Side-chain recognition between a minibinder and a DUF5071 protein

The target is a DUF5071 domain-containing protein from Pseudoalteromonas. Its binding site is a surface of helices and adjoining loops, approached here by a minibinder of 69 residues.

Target sequence: MNSNIVPQNKHDLDACINLQAIPNSELPLYFEQLLPWLQDINWPVALPVAEKLSQANDDLVPFINEILLGNDDIWKCNAIEYLIMKLKPQVMESALVEVVKIINSPTQSEIDEGVNLIAREAVFYYSHCV

Starting binder sequence: QPPGQLTEKEKALIVIYKFRYHMKQYLNQYNNSDDPDDKLKTAKEAKEYAEKNGEEFIKALEAFVKTLQ

Modelled complex:
């Protein structure tokens, strides 16, 4: 019986079931270990992990910021599209602070990979739909 | 609140880049797998993604080209 909360591989859907069952108050214990599962959104565990993380409070934001300040531009795109744009409104507003900095001062790699475009979409979405 | 209107060029490019990075992720997953069954499953998922999203992608390419004229 798999009792893990954090997936052990890209196919560990039992962990995703366990993850959905934990109360939101315990979720911060797992932020650092869960966020890497968004590095490839097509991994079977990625969307379930993102869905649960979207229920988090603003203490998730510093961990999202580490992704946005890092070097994995695909991970940034996934974090913006599938996590930041699904956050509760107050948390989304806080997470968008670093997203706006990407819009204003993108690296060349972020431009080449389209992170700045996804960032603009997220800000547009917040401004018009949230 | 950041102000924002997405230009027609930006709207097209967002669609183009989303399709691109999803396909890059499928390619990475395919190339990094040592399991033939996993490779086949990945290829099927990429095909399904392309079938679902490919018309929108082609339309976005056409729209983008119009913005260059």

At one end of the site, target Arg120 and Phe124 meet the binder's N-terminal loop. The binder's first helix then crosses target Leu117 and Ile118, which are flanked by the acidic Glu113 and Glu121, and continues past Glu81 and Tyr82 to the target loop running from Asp40 to Trp43. From the second helix, binder Asp38 forms a salt bridge with target Lys10. All these complexes are computed models, and the binding outcomes drawn from them are predictions rather than measurements.

Variant 1. The interaction made by the Y17W variant is predicted to lose strength against the starting design. Binder Tyr17, in the first helix, rests against target Glu113, Gly114 and Leu117. Tryptophan keeps these neighbors and adds a hydrogen bond to the backbone of Glu113, so the contacts alone do not explain the loss. The larger ring may fit this surface less comfortably. Tyrosine is retained.

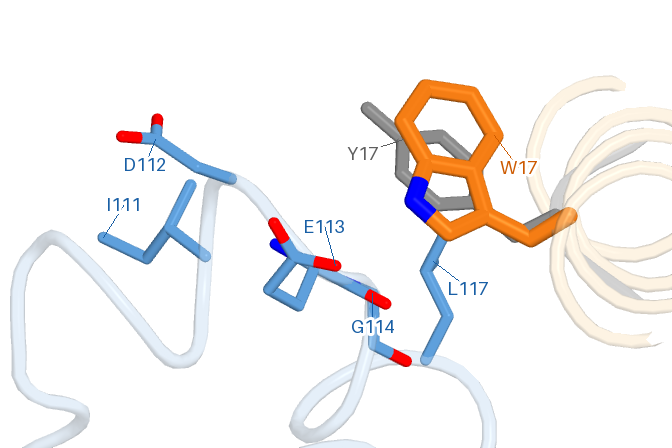
Y17W beside target Glu113, Gly114 and Leu117, with the old side chain in gray, the new one in orange and target residues in blue. Here and below, any dashes link polar atoms that lie close in one sampled model; the text counts only contacts that most of the models share.

Variant 2. If the binder undergoes L13F, its complex with the target is expected to form far less readily than that of the starting design. Binder Leu13, in the first helix, only grazes target Leu117, and with phenylalanine in its place the binder cannot be positioned reliably. A rigid aromatic ring may need more room than the edge of this interface offers, although no trustworthy structure confirms it. Leucine stays.

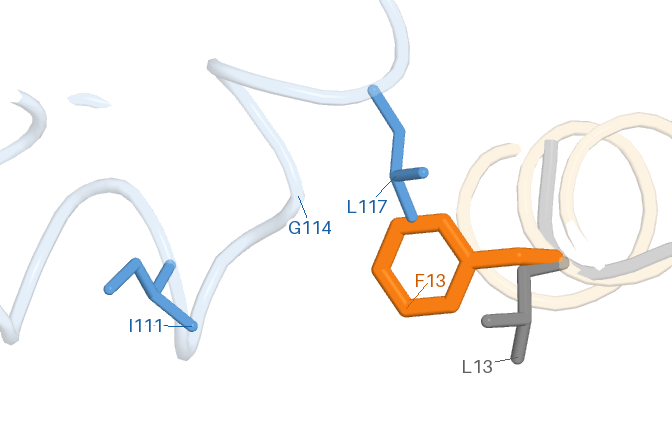
L13F, overlaid on the earlier design's pose, with target Ile111, Gly114 and Leu117.

Variant 3. Carrying K41E, the binder is improved in predicted binding relative to the starting design. Binder Lys41 lies in the second helix and just brushes target His11, while the glutamate makes no lasting contact with the target. Direct contacts therefore do not account for the gain. One possibility is electrostatic: a negative charge may suit the neighborhood of target Lys10 and His11 better than a positive one. K41E is carried forward, making this the best design so far.

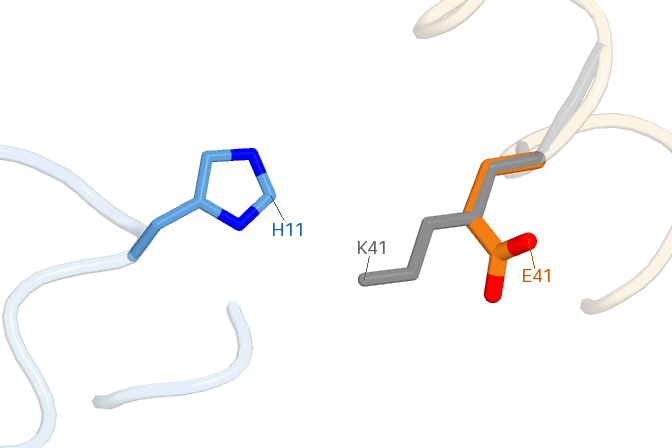
K41E shown with target His11.

Variant 4. The modeled interaction of the Q25L variant loses strength against the best design so far. Binder Gln25, in the first helix, lies against target Asp40 and Ile74 and hydrogen-bonds to Asn78 and the backbone of Ile41. Leucine preserves the packing but has no amide with which to make those bonds. It probably leaves polar target groups without a partner, a cost that a new hydrogen bond from binder Asp38 to target His11 does not appear to repay. Glutamine is kept.

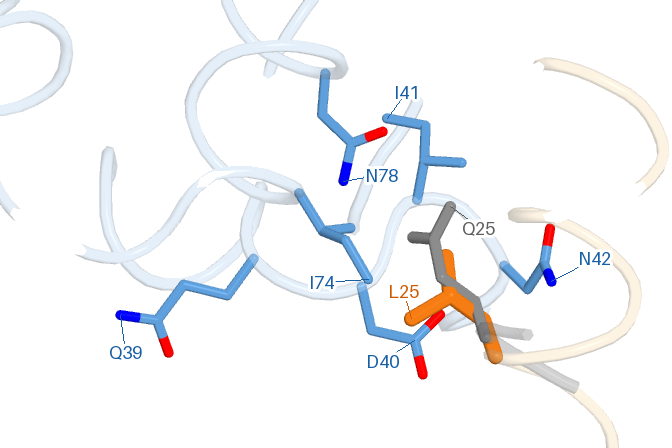
Q25L among target Asp40, Ile41, Ile74 and Asn78.

Variant 5. With Y26T in the binder, the complex is predicted to form much less readily than with the best design so far. Binder Tyr26, in the first helix, both packs against target Asn42 and hydrogen-bonds to it, whereas the short threonine keeps only the bond. Binder Gln29 also loses its hold on target Asp40, although binder Asp38 gains a hydrogen bond to target His11. The ring seems to matter for covering Asn42 and seating this part of the helix, which a hydroxyl alone cannot do. Tyrosine remains.

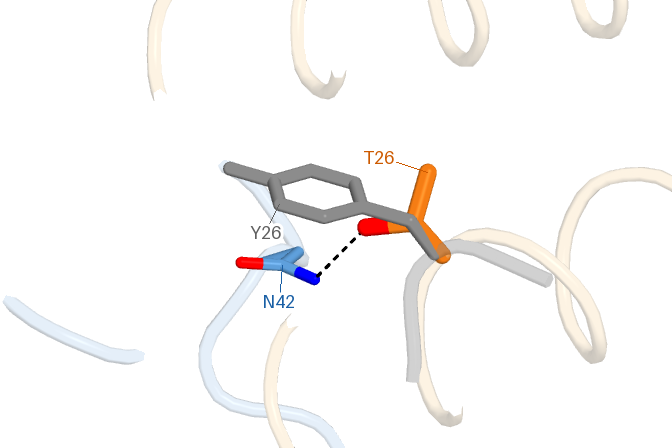
Y26T next to target Asn42.

Variant 6. Carrying H22W, the binder is severely impaired in computed binding relative to the best design so far. Binder His22, in the first helix, packs against and hydrogen-bonds to target Tyr82, while its backbone bonds to target Asn42. The tryptophan variant yields no dependable arrangement of the complex, so its contacts are unknown. The likely inference is that a site fitted to a compact polar ring cannot accommodate an indole. The mutation is dropped.

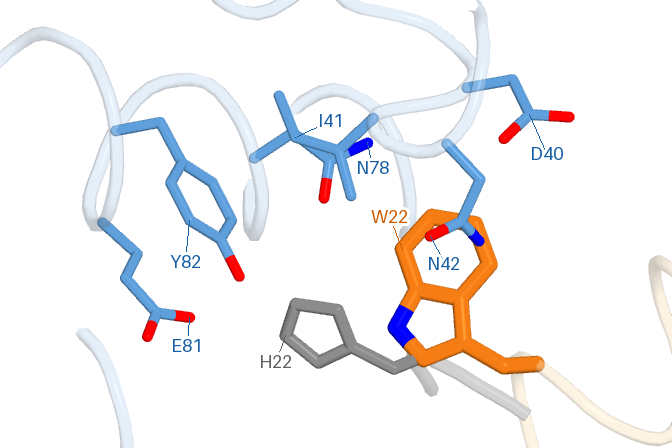
H22W with target Asn42, Asn78, Glu81 and Tyr82.

Variant 7. The interaction made by the Q29W variant is predicted to keep roughly the strength of the best design so far. Binder Gln29, late in the first helix, hydrogen-bonds to target Lys10 and Asp40 and lies against Asp40 and Trp43. Tryptophan instead spreads over target Lys10, Asn42, Trp43 and Pro44. Elsewhere, hydrogen bonds appear from binder Arg20 to the backbone of target Asp112 and from binder Asp38 to target His11. These gains seem only to balance the lost bonds, and glutamine stays.

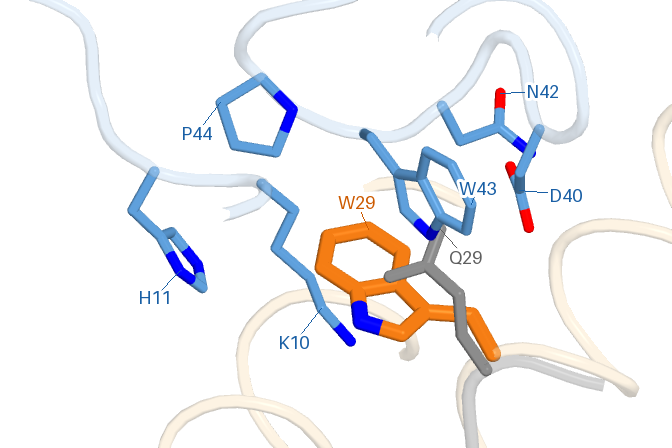
Q29W near target Lys10, Asp40, Asn42, Trp43 and Pro44.

Variant 8. If the binder undergoes P3I, its complex is expected to form more readily than that of the best design so far. Binder Pro3, in the N-terminal loop, makes only glancing contact with target Ser127. Isoleucine settles against target Ile103 and Val123, nonpolar side chains presented by helices. Burial of this hydrophobic patch is the probable source of the gain, perhaps helped by release of proline's backbone constraint. P3I joins K41E in the best design so far.

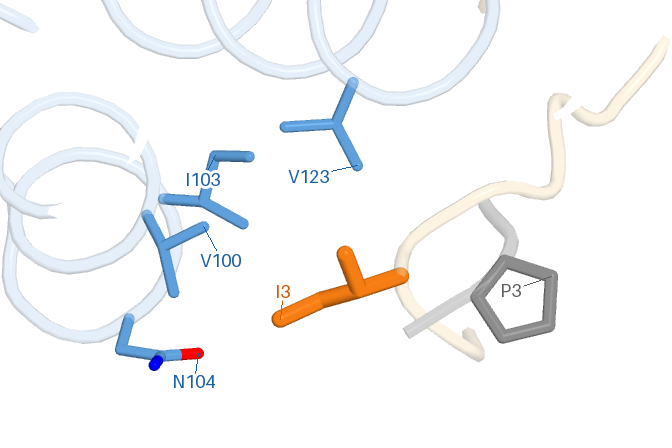
P3I, with the earlier binder overlaid on the variant's pose, beside target Val100, Ile103, Asn104 and Val123.

Variant 9. Carrying Q29R, the binder is impaired in predicted binding relative to the best design so far. Arginine gives up the glutamine's hydrogen bonds to target Lys10 and Asp40 and its packing against Asp40 and Trp43. It finds a hydrogen bond to the backbone of target Asn42, but brings its positive charge close to Lys10. Since tryptophan is tolerated here without the glutamine's bonds, repulsion and lost packing are the likelier causes. The mutation is not kept.

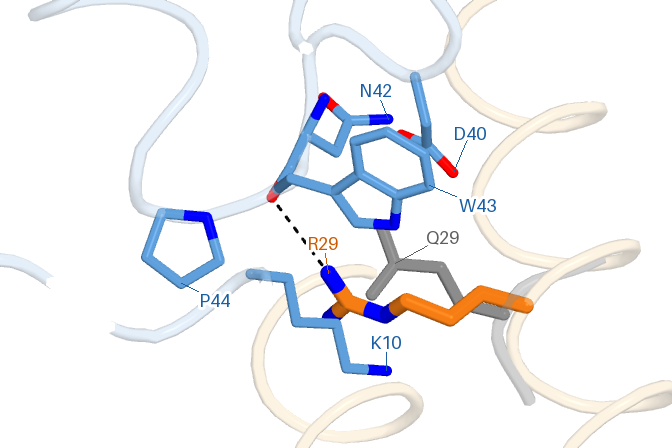
Q29R with target Lys10, Asp40, Asn42 and Trp43.

Variant 10. The computed interaction of the L13V variant has about the strength of the best design so far. In that design binder Leu13 packs against target Leu117, and valine does the same. Nearby, binder Tyr21 trades its hydrogen bond to target Glu81 for bonds to the backbone of Glu113 and Gly114. Binder His22 loses its packing against target Tyr82, and binder Tyr26 its hydrogen bond to target Asn42. Position 13 evidently accepts a smaller aliphatic group far more easily than phenylalanine. Leucine is retained.

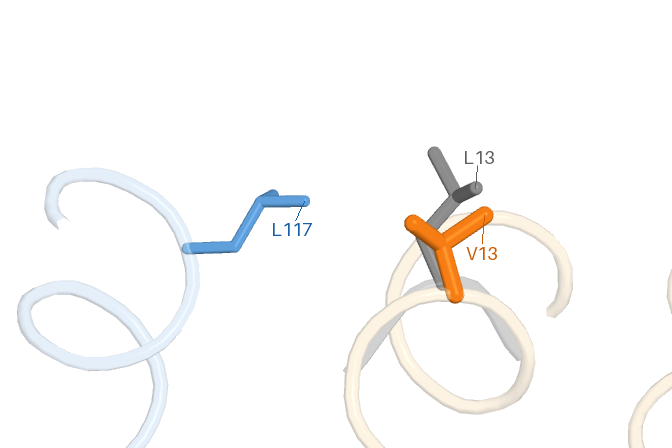
L13V beside target Leu117.

Variant 11. With Y21R in the binder, the complex is predicted to form more readily than with the best design so far. Binder Tyr21, midway along the first helix, lies against target Cys77 and Ile118 and hydrogen-bonds to Glu81. Arginine keeps Cys77, packs against target Glu113 and bonds to its backbone. Other contacts shift in both directions: binder His22, for example, gains a hydrogen bond to target Asn42, while binder Lys18 loses its salt bridge to target Glu121. A flexible cation plausibly suits the acidic surroundings of target Glu81 and Glu113, even without a salt bridge of its own. Y21R is carried forward with P3I and K41E.

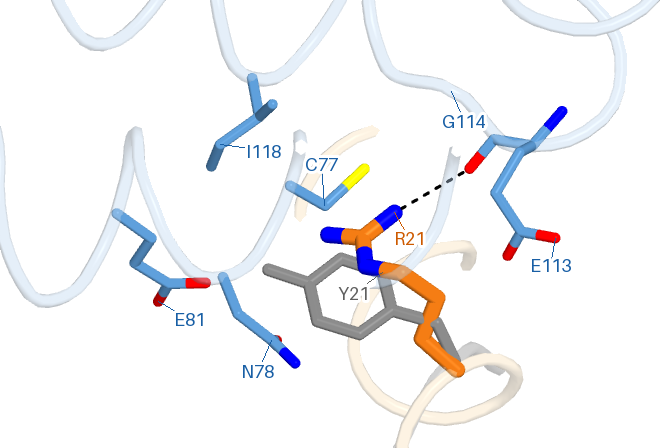
Y21R among target Cys77, Glu81, Glu113 and Ile118.

Variant 12. Carrying N28Q, the binder is essentially unchanged in modeled binding from the best design so far. Binder Asn28, in the first helix, scarcely reaches target Ile74, and the longer glutamine finds no stable partner. Neither amide appears to contribute much from this peripheral position, and asparagine stays.

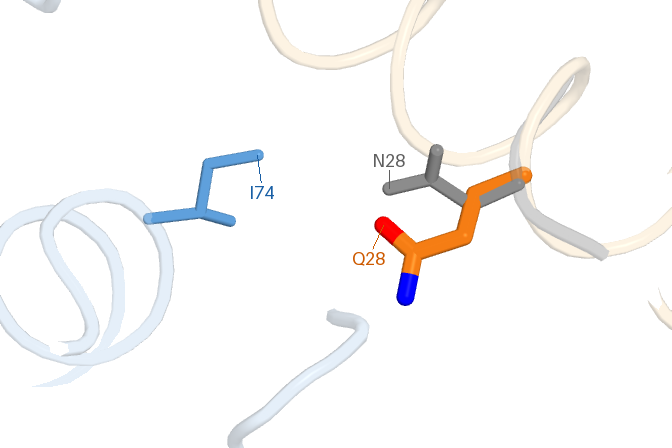
N28Q shown with target Ile74.

Variant 13. The interaction made by the Q5E variant is expected to keep about the strength of the best design so far. Binder Gln5, in the N-terminal loop, hydrogen-bonds through its backbone to target Arg120. Glutamate only skims target Arg120 and Phe124, while binder Arg21 picks up contact with target Ile74. An acid placed near an arginine need not form a salt bridge, perhaps especially on a mobile loop. The mutation is set aside.

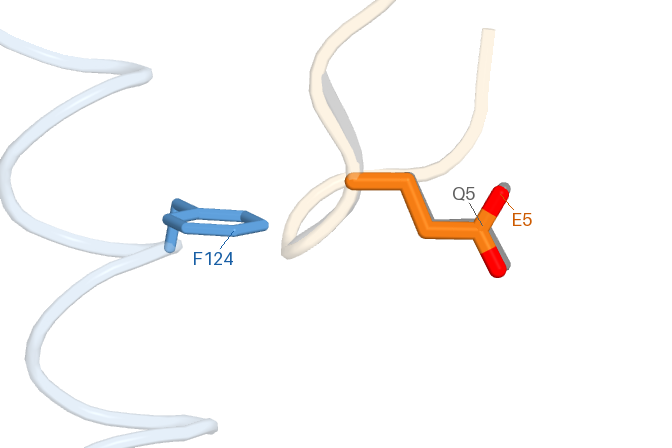
Q5E shown with target Phe124.

Variant 14. If the binder undergoes R20L, its complex is predicted to form about as readily as that of the best design so far. Binder Arg20, in the first helix, hydrogen-bonds to the backbone of target Asp112, whereas leucine has no persistent contact. Among other shifts, binder Leu13 returns to target Leu117 and binder Lys18 regains its salt bridge to target Glu121. The arginine's bond is apparently either worth little or offset by these adjustments. Arginine remains.

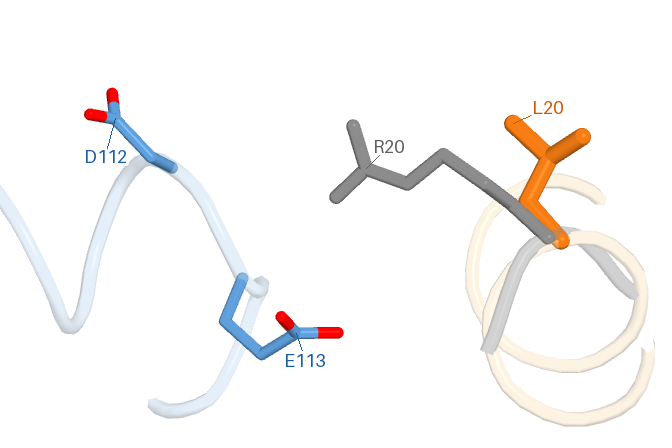
R20L near target Asp112 and Glu113.

Variant 15. Carrying K24N, the binder is about level with the best design so far in computed binding. Binder Lys24, in the first helix, lies along target Ile74 and forms a salt bridge with Glu113, and the shorter asparagine does neither. Binder Arg21, however, takes up these same interactions. That substitution by a neighbor one helical turn away may explain why the lysine is dispensable, although it is kept.

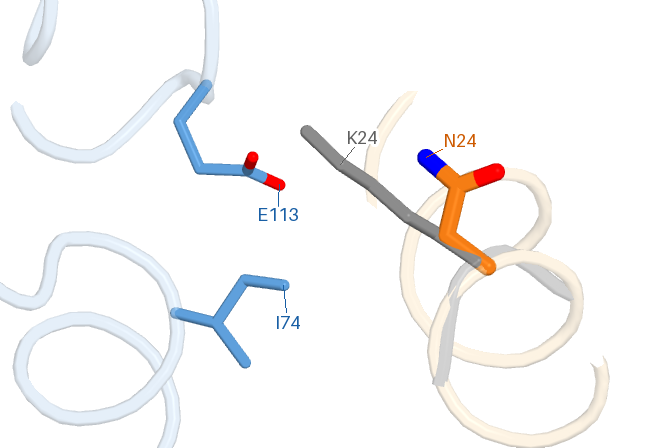
K24N with target Ile74 and Glu113.

Variant 16. The predicted interaction of the I3L variant holds roughly the strength of the best design so far. Binder Ile3 contacts target Ile103 and Val123, and leucine shifts to Val100 and Ile103. The isomers cover overlapping parts of the same patch, which suggests that nonpolar burial matters more here than the exact branching. Isoleucine stays.

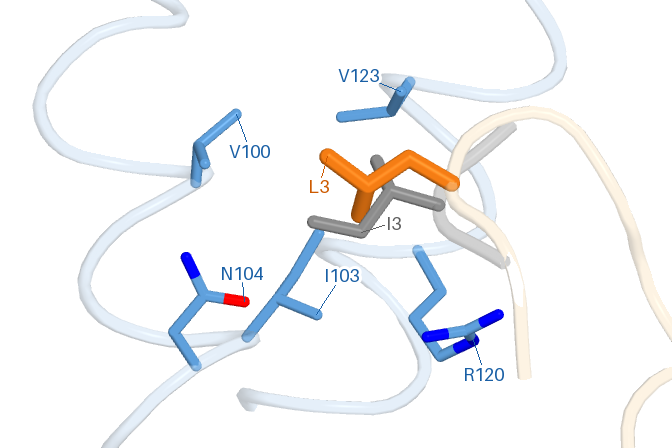
I3L beside target Val100, Ile103 and Val123.

Variant 17. With E10P in the binder, the complex is expected to form less readily than with the best design so far. Binder Glu10, early in the first helix, packs against target Leu117 and Arg120 and forms a salt bridge with the arginine. Proline is uncharged and hardly reaches either residue. The loop loosens too, as binder Gln1 and Pro2 release target Arg120 and binder Ile3 leaves target Ile103. New contacts farther along the helix apparently cannot offset the lost ion pair and any backbone distortion from proline. Glutamate is retained.

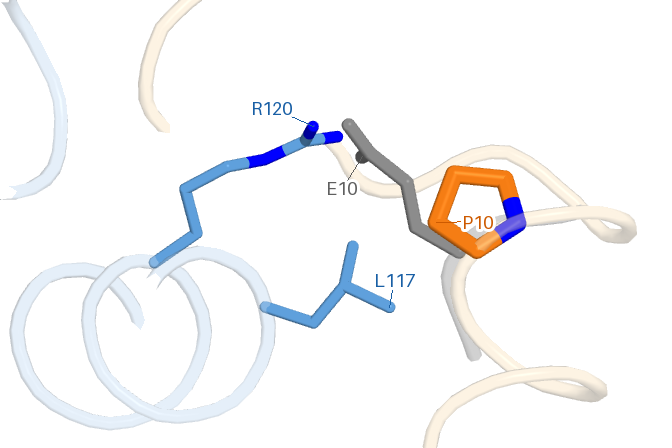
E10P next to target Leu117 and Arg120.

Variant 18. Carrying G4I, the binder is practically unchanged in predicted binding from the best design so far. Binder Gly4, in the N-terminal loop, passes lightly over target Val123, Phe124, Ser127 and His128. Isoleucine packs against target Arg120, Val123 and Phe124, but the loop rearranges. Binder Gln1 moves from target Arg120 to Glu93, Leu96 and Tyr126, binder Pro2 loses its bond to Arg120, and binder Ile3 slips off target Ile103. The new contacts seem to replace old ones without adding to them, and glycine stays.

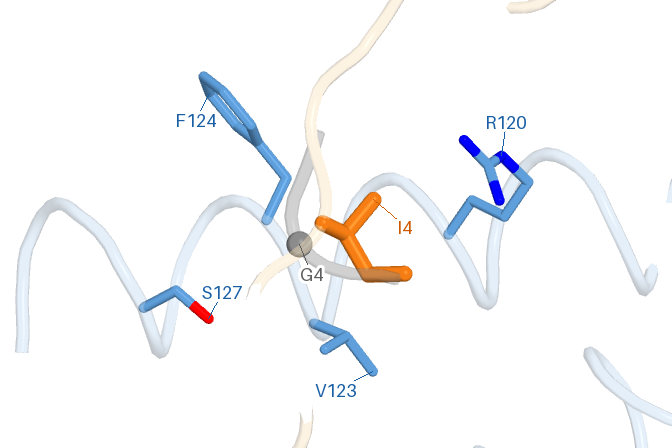
G4I among target Arg120, Val123, Phe124 and Ser127.

Variant 19. The interaction made by the K24F variant is modeled as keeping about the strength of the best design so far. Phenylalanine preserves the lysine's packing against target Ile74 but cannot form its salt bridge with Glu113. Binder Arg21 leaves target Glu113 and contacts Ile74, while binder Lys18 gains packing against target Ile118 and a salt bridge to Glu121. As with asparagine, the charge at position 24 appears expendable when neighbors can adjust. The mutation is not carried forward.

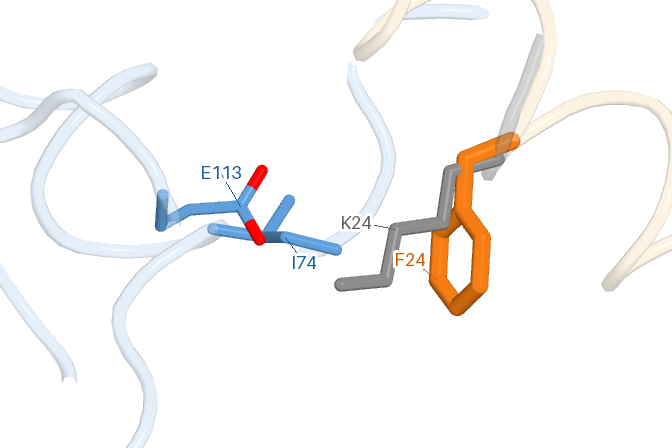
K24F with target Ile74 and Glu113.

The best design overall is variant 11, which combines P3I, Y21R and K41E and is predicted to bind far better than the starting design. Its interface is modeled with confidence.

Final binder sequence: QPIGQLTEKEKALIVIYKFRRHMKQYLNQYNNSDDPDDKLETAKEAKEYAEKNGEEFIKALEAFVKTLQ

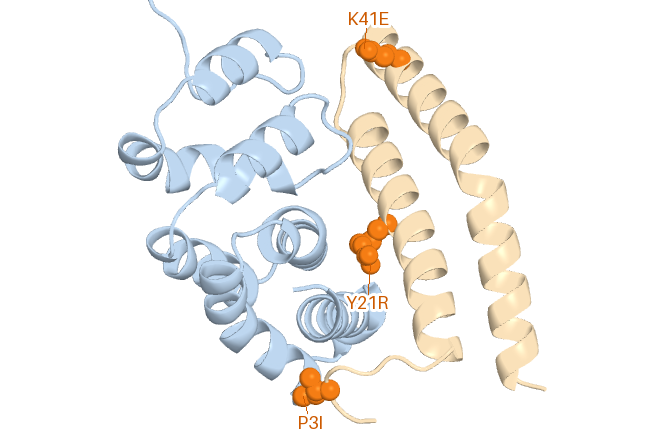
The whole final complex, with the target in pale blue, the binder in pale orange and the side chains changed by P3I, Y21R and K41E as orange spheres.

The predictions favor a binder whose first helix carries most of the interface. Facing the target's Asn42 loop, Asn78 and Tyr82, they favor a compact polar ring at binder position 22, a hydrogen-bonding amide at 25 and an aromatic ring at 26. They prefer arginine to tyrosine at binder position 21, beside target Glu113, and glutamate to proline at 10, opposite target Arg120. Beyond that helix, they favor isoleucine or leucine at binder position 3, covering the patch around target Ile103, and glutamate over lysine at 41, although it makes no steady contact.

Binder positions 4, 5, 20, 24 and 28 accept the replacements tried with little predicted effect, and position 29 takes glutamine or tryptophan. The models disfavor bulkier aromatic side chains at 13, 17 and 22, leucine at 25, threonine at 26, proline at 10, and arginine at 29 beside target Lys10. The largest predicted penalties come from enlarging binder positions 13 and 22 and from removing the ring at 26.